The target is a bacterial DUF2199 domain-containing protein.

Target sequence: MSRRWQCGTCGEWHGDLPLCFGWDAPAQWSILSDAERRNSELADSACVIETANETSFYVRGHIEIPIRDYAEPFIWSVWASLSEMSFEHAMEHWNTEGREADEPYFGWLCSSLPVYPDTMFLKTGVQSMPVGLVPLITLEPTDHPLAVDQRSGVDIEQVQSWAERLLHD

Starting minibinder: MEELLGELMALMLERASPRSRLIVKMEFESILNAIRRGVIDPRDIRVEYDDDTVRIRVGDREIVFEWSRTDRRVYVRVR

Here is the predicted structure of the unmutated complex.
Amino acid sequence: MSRRWQCGTCGEWHGDLPLCFGWDAPAQWSILSDAERRNSELADSACVIETANETSFYVRGHIEIPIRDYAEPFIWSVWASLSEMSFEHAMEHWNTEGREADEPYFGWLCSSLPVYPDTMFLKTGVQSMPVGLVPLITLEPTDHPLAVDQRSGVDIEQVQSWAERLLHD
Amino acid sequence: MEELLGELMALMLERASPRSRLIVKMEFESILNAIRRGVIDPRDIRVEYDDDTVRIRVGDREIVFEWSRTDRRVYVRVR
């Protein structure tokens, strides 16, 4: 059953609590010149950025945050950078049955989540999921609040607070 | 629908640069896999194409493959 909730910022009652927020591109995409964007490639779940100095590779994935006493997790739909070798492997296996048994790729978080302190370049494991699902992104288990939340979960009230901030920003 | 998408994929892969070929293949194969798994009804897919462009609409999403002869590559855009 959908839960209605009252927004602390605007005072309005909102419908279903959003359980997924995300970005359409890695943070690096937003700072490219028009020429750099034309040389680069952005698709729904994969990105290749070409600049004068380097080529870089990104995949979309999900950071799942358990919600205590709730049936579903909260999901950050984010981007992680991968080495060229890992990216090529991920793309070649994107539709391969059984890929979820592959070893995780090493990656770096490339989405800036405004509800947390600096999230850029946090170290991650990027785990292939069954075909049809984006990779699961697991942060290195540090004391960074995002990594703590991923391990320990959050209360539904925290998710409401995030929704208020993200919807009004 | 699958046969058409397979033919259009082959065409765009011939045109894609080495860097973009993996992404082009991944996007086409994801649609084909979704059809085979029954996640998407092929009757809900709209495909428009000409010599240089393939547009595929699935629900609210559209993906466009555009061949640029000048740039010698295939651009992929998702909306």
């Amino acid at each position: 059953m959908s839960r209605r909730w009252q927004c602390g910022t605007c005072g309005e009652w909102h419908g279903d609590l959003p359980l997924c927020f995300g970005w359409d591109a890695p943070a690096q995409w937003s700072i490219l010149s028009d020429a750099e964007r034309r040389n680069s490639e952005l698709a729904d779940s994969a990105c290749v950025i070409e600049t004068a100095n380097e080529t870089s590779f990104y995949v979309r994935g999900h950071i799942e945050i358990p919600i205590r006493d709730y049936a579903e997790p909260f999901i950050w739909s984010v981007w992680a950078s991968l080495s060229e070798m890992s990216f090529e492997h991920a793309m070649e296996h994107w539709n391969t049955e059984g890929r979820e048994a592959d070893e995780p790729y090493f990656g770096w978080l490339c989405s800036s989540l405004p509800v947390y302190p600096d999230t850029m370049f946090l170290k991650t494991g990027v785990q292939s999921m069954p075909v049809g699902l984006v990779p699961l992104i697991t942060l290195e288990p540090t004391d960074h609040p995002l990594a703590v939340d991923q391990r320990s979960g959050v209360d539904i009230e925290q998710v409401q607070s995030w929704a208020e901030r993200l919807l009004h920003d | 629908m699958e046969e058409l998408l397979g033919e259009l994929m082959a065409l765009m892969l011939e045109r894609a640069s080495p860097r973009s070929r993996l992404i082009v293949k991944m996007e086409f194969e994801s649609i084909l896999n979704a059809i085979r798994r029954g996640v998407i009804d092929p009757r809900d897919i709209r495909v428009e194409y000409d010599d240089d462009t393939v547009r595929i609409r699935v629900g609210d999403r559209e993906i466009v493959f555009e061949w640029s002869r000048t740039d010698r590559r295939v651009y992929v855009r998702v909306r």

All structures and outcomes here are computed predictions, and none has been checked by experiment.

## Candidate 1

The starting design, the first baseline, takes two mutations in its second helix: Arg19 to Gln and Ser20 to Gln. Arg19 lies against target Val48 and forms a salt bridge with Glu50, while Ser20 grazes target Glu41. On this prediction, the pair would make binding weaker, and the baseline stays. The candidate cannot be placed reliably on the target. Losing the charge pair may contribute, but the two mutations are not separated.

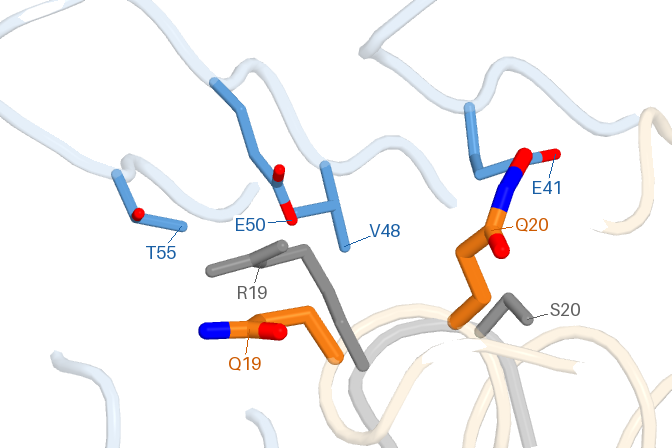
Binder Arg19 to Gln and Ser20 to Gln near target Glu41, Val48, Glu50 and Thr55, with old side chains gray, new ones orange and target residues blue. Here and below, any dashes link polar atoms that lie close in one sampled model; only those that persist from model to model count as bonds in the text.

## Candidate 2

Binder Arg61 to His alters a third-strand residue that forms a salt bridge with target Asp44. The computed result is essentially no change from the baseline, which is retained. The histidine's contacts are unknown because the modelled arrangement is uncertain, so this only hints that the salt bridge is dispensable.

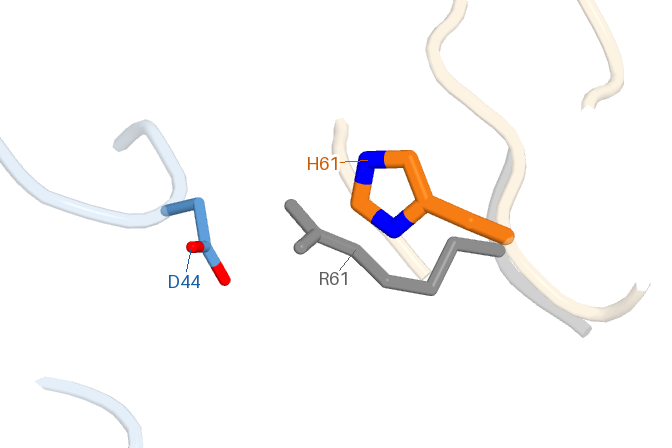
Binder Arg61 to His beside target Asp44.

## Candidate 3

Binder Ile23 to Tyr is combined with Arg73 to Ser. Ile23, in the second helix, rests against target Glu41, Ala46 and Phe87. Arg73, in the fourth strand, pairs with target Glu41 and hydrogen-bonds to the Asn39 backbone. The mutations weaken predicted affinity and are dropped. No dependable complex emerges. Tyrosine may crowd the site, or serine may be too short to replace arginine's bonds.

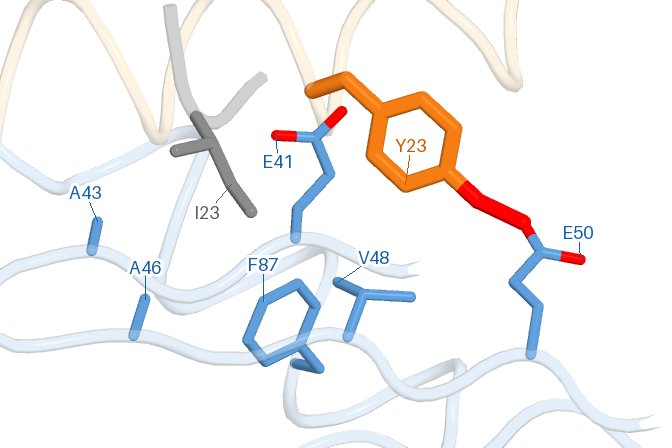
Binder Ile23 to Tyr near target Glu41, Ala43, Ala46 and Phe87.

## Candidate 4

Binder Ser17 to Arg accompanies Val76 to Ile. Ser17, in a loop, has no lasting target contact, and Val76, in the fourth strand, makes a backbone hydrogen bond to target Glu41. What the pair produces is tighter predicted binding, and it becomes the baseline. Arg17 forms salt bridges with target Glu41 and Glu50 and hydrogen-bonds to Asn39, while Ile76 only brushes Glu41 and Leu42. A positive charge plausibly suits this acidic patch, although neither mutation is tested alone.

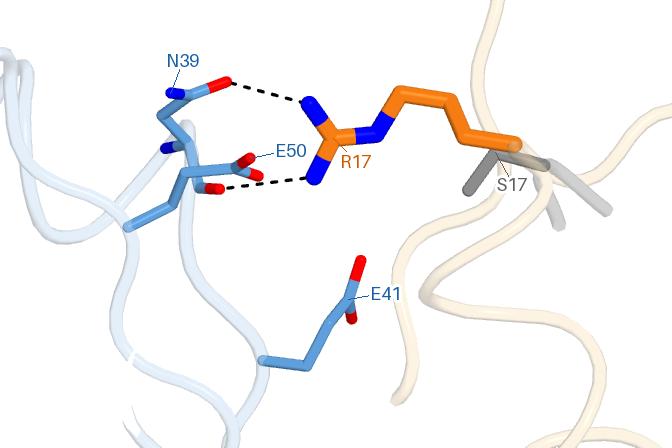
Binder Ser17 to Arg with target Asn39, Glu41 and Glu50.

## Candidate 5

Binder Asn33 to Leu, in the second helix, comes with Arg73 to Glu. Asn33 touches target Asn95. Arg73 now contacts target Asn39, bonds to the Arg38 and Ser40 backbone and pairs with Glu41. On this prediction, binding would be about the same, so neither mutation is kept. Leu33 still meets Asn95, but Glu73 loses steady contact. Gains elsewhere, including a salt bridge from binder Arg37 to target Glu97, may compensate.

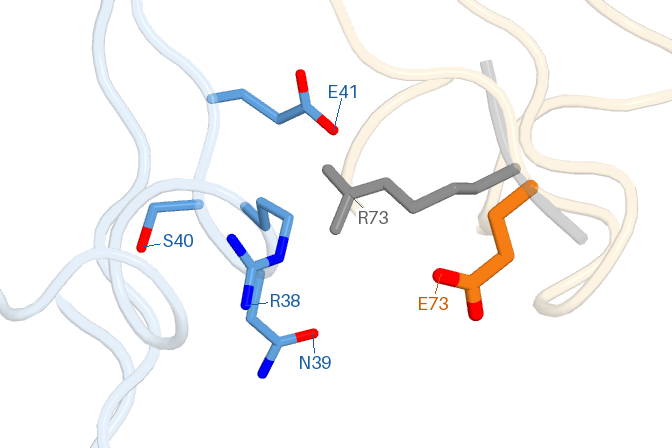
Binder Arg73 to Glu near target Arg38, Asn39, Ser40 and Glu41.

## Candidate 6

Binder Val78 to Ala shortens a fourth-strand side chain that sits against target Ala43 and Asp44. The computed result is an improvement on the baseline, and Ala78 is carried forward. It keeps the Ala43 contact and gains a backbone-to-backbone hydrogen bond with target Leu42. The smaller residue probably lets the main chains approach more closely. Binder Arg73 also bonds to target Asn39, while Arg17 releases Asn39 and Glu41.

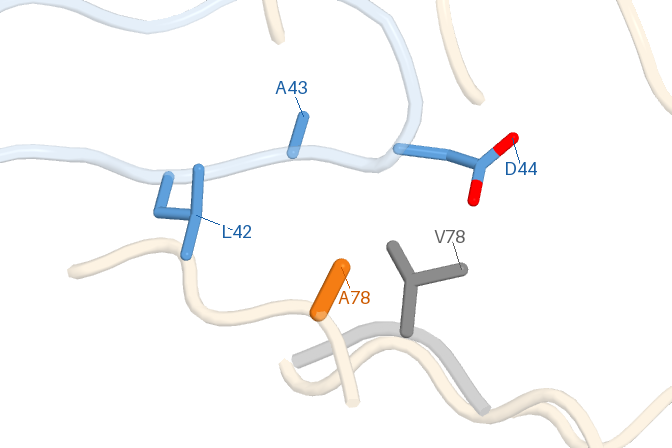
Binder Val78 to Ala beside target Leu42, Ala43 and Asp44.

## Candidate 7

Binder Ile76 to Met replaces a residue that now leans on target Glu41 and shares a backbone hydrogen bond with Leu42. The mutation leaves predicted affinity roughly as it is, and Ile76 stays. Methionine contacts target Ala43 instead. Binder Arg17 regains target Asn39 but loses Glu50, and such exchanges may cancel out.

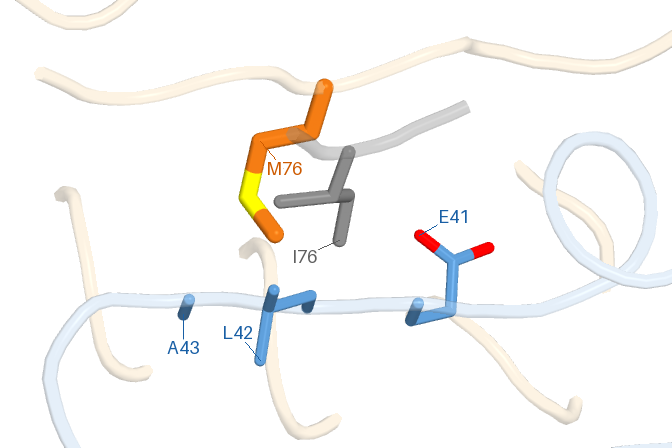
Binder Ile76 to Met near target Glu41, Leu42 and Ala43.

## Candidate 8

Binder Tyr75 to His changes a fourth-strand ring lying against target Arg38. What this produces in the model is tighter binding, and His75 joins the baseline. Histidine preserves the contact and adds a hydrogen bond to the Arg38 backbone. Its compact ring seems to put a polar nitrogen where the target's main chain can use it.

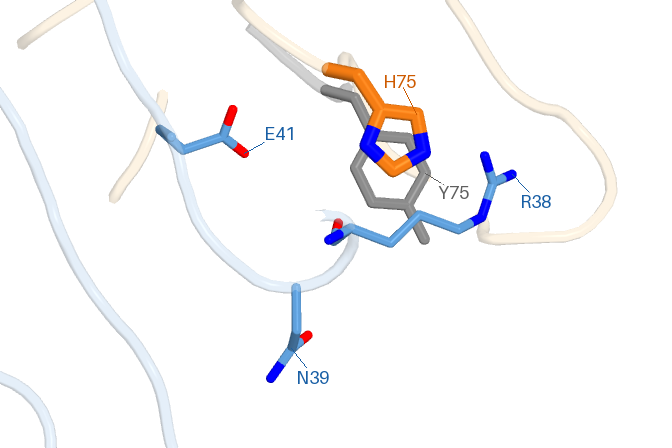
Binder Tyr75 to His with target Arg38, Asn39 and Glu41.

## Candidate 9

Binder Arg19 to Gln is now made alone, at a residue that forms a salt bridge with target Glu50. On this prediction, it would make binding weaker, and it is discarded. Gln19 keeps only a hydrogen bond to Glu50, and binder Arg77 loses its hold on target Trp29, Arg37 and Ser40. Glutamine apparently gives up the charge attraction without supplying useful nonpolar contact in return.

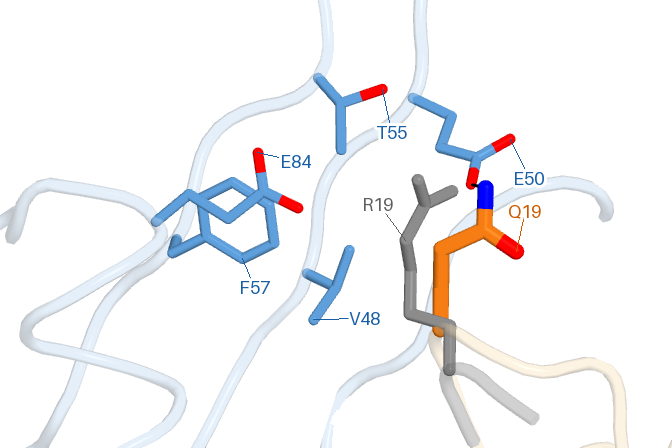
Binder Arg19 to Gln near target Val48, Glu50, Phe57 and Glu84.

## Candidate 10

Binder Glu29 to Phe is paired with Asp71 to Ala. Glu29, in the second helix, lightly touches target Asn95, and Asp71, in a loop, forms a salt bridge with target Arg38. The computed result is a large regression from the baseline, which stands. The model finds no convincing binding arrangement. A bulky ring beside polar Asn95 and the lost negative charge are both possible causes.

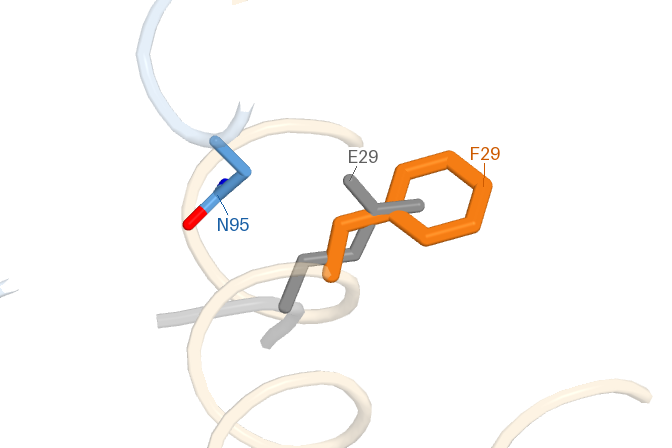
Binder Glu29 to Phe beside target Asn95.

## Candidate 11

Binder Glu29 to Asp shortens the side chain that skims target Asn95. The mutation leaves predicted affinity much as it is and is not adopted. Asp29 settles against Asn95, and binder Arg37 pairs with target Glu97. This position seems to accept either acidic residue.

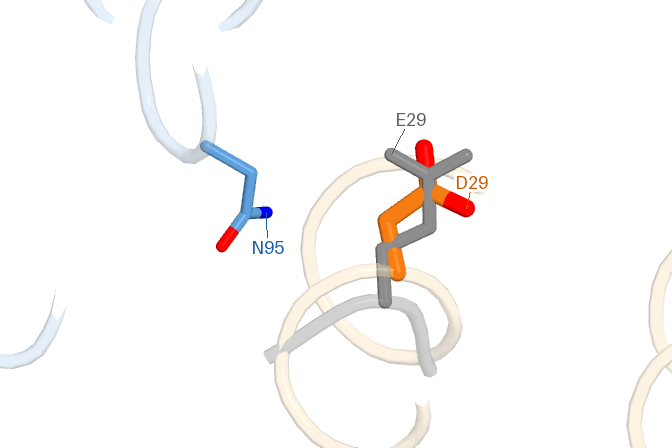
Binder Glu29 to Asp beside target Asn95.

## Candidate 12

Binder His75 to Trp replaces the ring that touches target Arg38 and bonds to its backbone. What this produces is much weaker predicted binding, so His75 remains. Trp75 lacks the hydrogen bond and makes only glancing contact with target Arg37, Arg38 and Glu41. Since histidine does better than tyrosine and far better than tryptophan, the site probably favors a small ring able to reach the backbone.

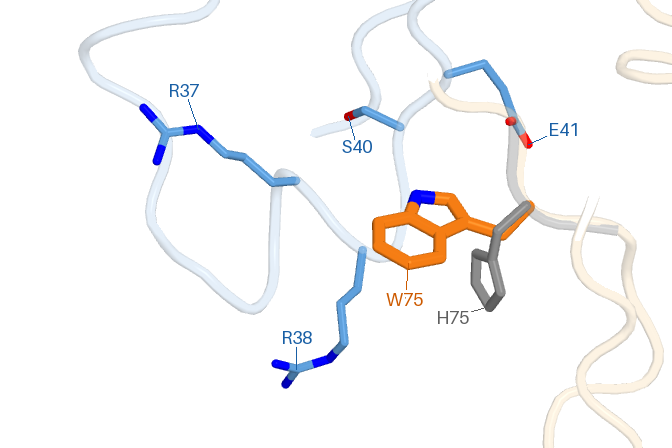
Binder His75 to Trp near target Arg37, Arg38, Ser40 and Glu41.

## Candidate 13

Binder Glu27 to Lys reverses a charge in the second helix, where the glutamate contacts target Ala43 and hydrogen-bonds to the Asp44 backbone. On this prediction, binding would be weaker, and Glu27 is retained. Lys27 does form a salt bridge with Asp44, but binder Arg61 loses its own, and binder His75 and Ile76 lose their bonds to the target backbone. The new charge pair seems to come at the cost of the fourth strand's fit.

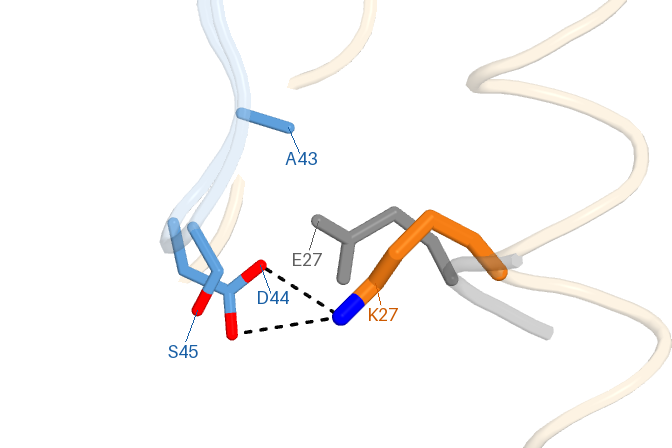
Binder Glu27 to Lys near target Ala43, Asp44 and Ser45.

## Candidate 14

Binder Ser68 to Asp is made with Asp71 to Glu. Ser68, in the third strand, has no regular target contact, while Asp71 pairs with target Arg38. The computed result is an improvement on the baseline, and both are kept. Asp68 remains away from the target, and Glu71 only grazes Arg38. The contacts do not explain the gain.

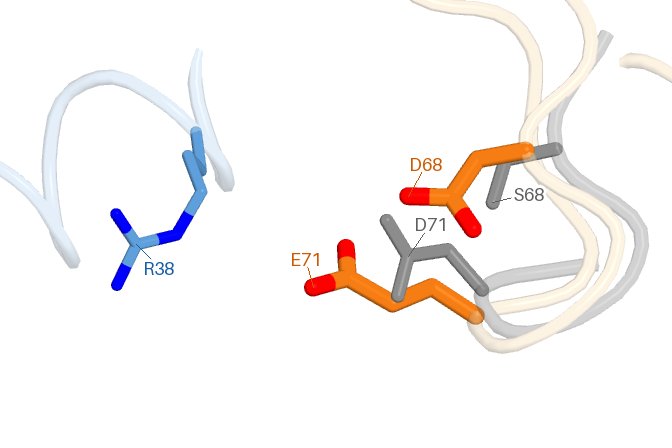
Binder Ser68 to Asp and Asp71 to Glu, with target Arg38.

## Candidate 15

Binder Arg19 to Ile and Lys25 to Arg both fall in the second helix. Arg19 by now has only marginal contact with target Glu50, and Lys25 has no persistent partner on the target. The pair improves predicted affinity and becomes the baseline. Ile19 nestles against target Val48, Phe57 and Phe87, binder Arg17 pairs with Glu50 again, and Arg25 stays out of the interface. Isoleucine plausibly covers a hydrophobic patch that glutamine cannot exploit, although a contribution from Arg25 is not excluded.

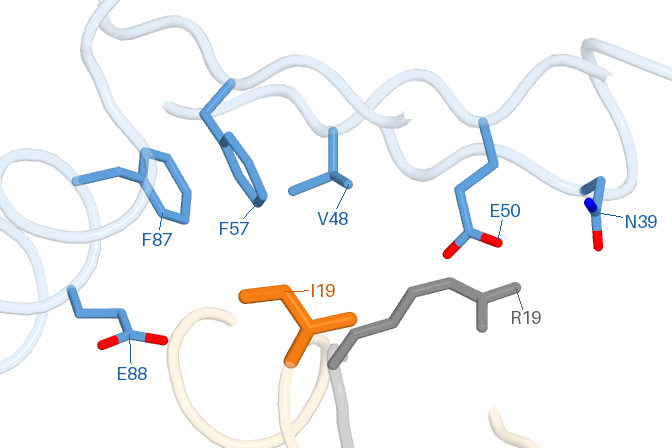
Binder Arg19 to Ile near target Val48, Glu50, Phe57 and Phe87.

## Candidate 16

Binder Leu13 to Arg affects a first-helix residue with no sustained target contact. What this produces is far weaker predicted binding, and it is not kept. The complex can no longer be modelled with confidence. Interface contacts offer no explanation, but a charge here may disrupt the binder's own hydrophobic packing.

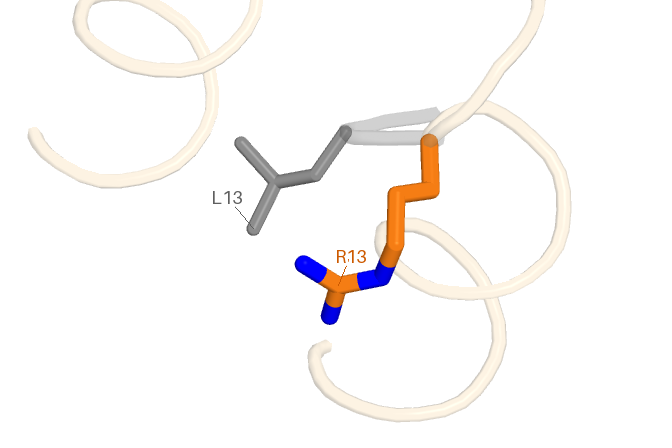
Binder Leu13 to Arg, laid onto the baseline's pose, with no target residue close enough to draw.

## The final design

Candidate 15 is the best overall, with a confidently modelled interface and much stronger predicted binding than the start. It carries Ser17 to Arg, Arg19 to Ile, Lys25 to Arg, Ser68 to Asp, Asp71 to Glu, Tyr75 to His, Val76 to Ile and Val78 to Ala.

Final sequence: MEELLGELMALMLERARPISRLIVRMEFESILNAIRRGVIDPRDIRVEYDDDTVRIRVGDREIVFEWDRTERRVHIRAR

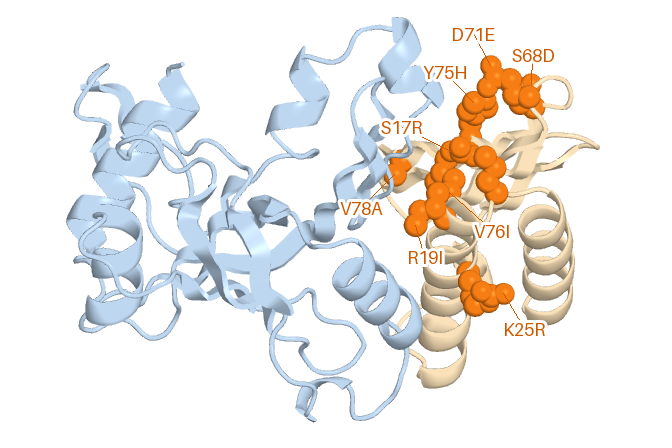
The final complex, with the target pale blue, the binder pale orange and side chains that differ from the start as orange spheres.

## What the target wants

The predictions favor a nonpolar face on the binder's second helix. Ile19, Leu22, Ile23 and Met26 together cover target Ala46, Val48, Phe57, Phe87, Met91 and Trp94. Around them, binder Arg17 pairs with target Glu50, Ser20 bonds to Glu41, and Ser30 and Asn33 bond to Asn95, though not all these roles are tested individually.

Along the fourth strand, the predictions favor close approach to the target's main chain from Arg37 to Leu42. This calls for a compact hydrogen-bonding ring at binder position 75, a hydrophobic residue at 76 and a small one at 78, with binder Arg77 adding bonds to the target backbone. The salt bridges of binder Arg61 and Arg73 appear less critical.

The predictions disfavor glutamine at binder position 19, tryptophan at 75, lysine at 27 and arginine at 13. Tyr23 with Ser73 and Phe29 with Ala71 are disfavored only as pairs. Across the series, hydrophobic fit and backbone hydrogen bonds appear to be better guides than simply adding opposite charges.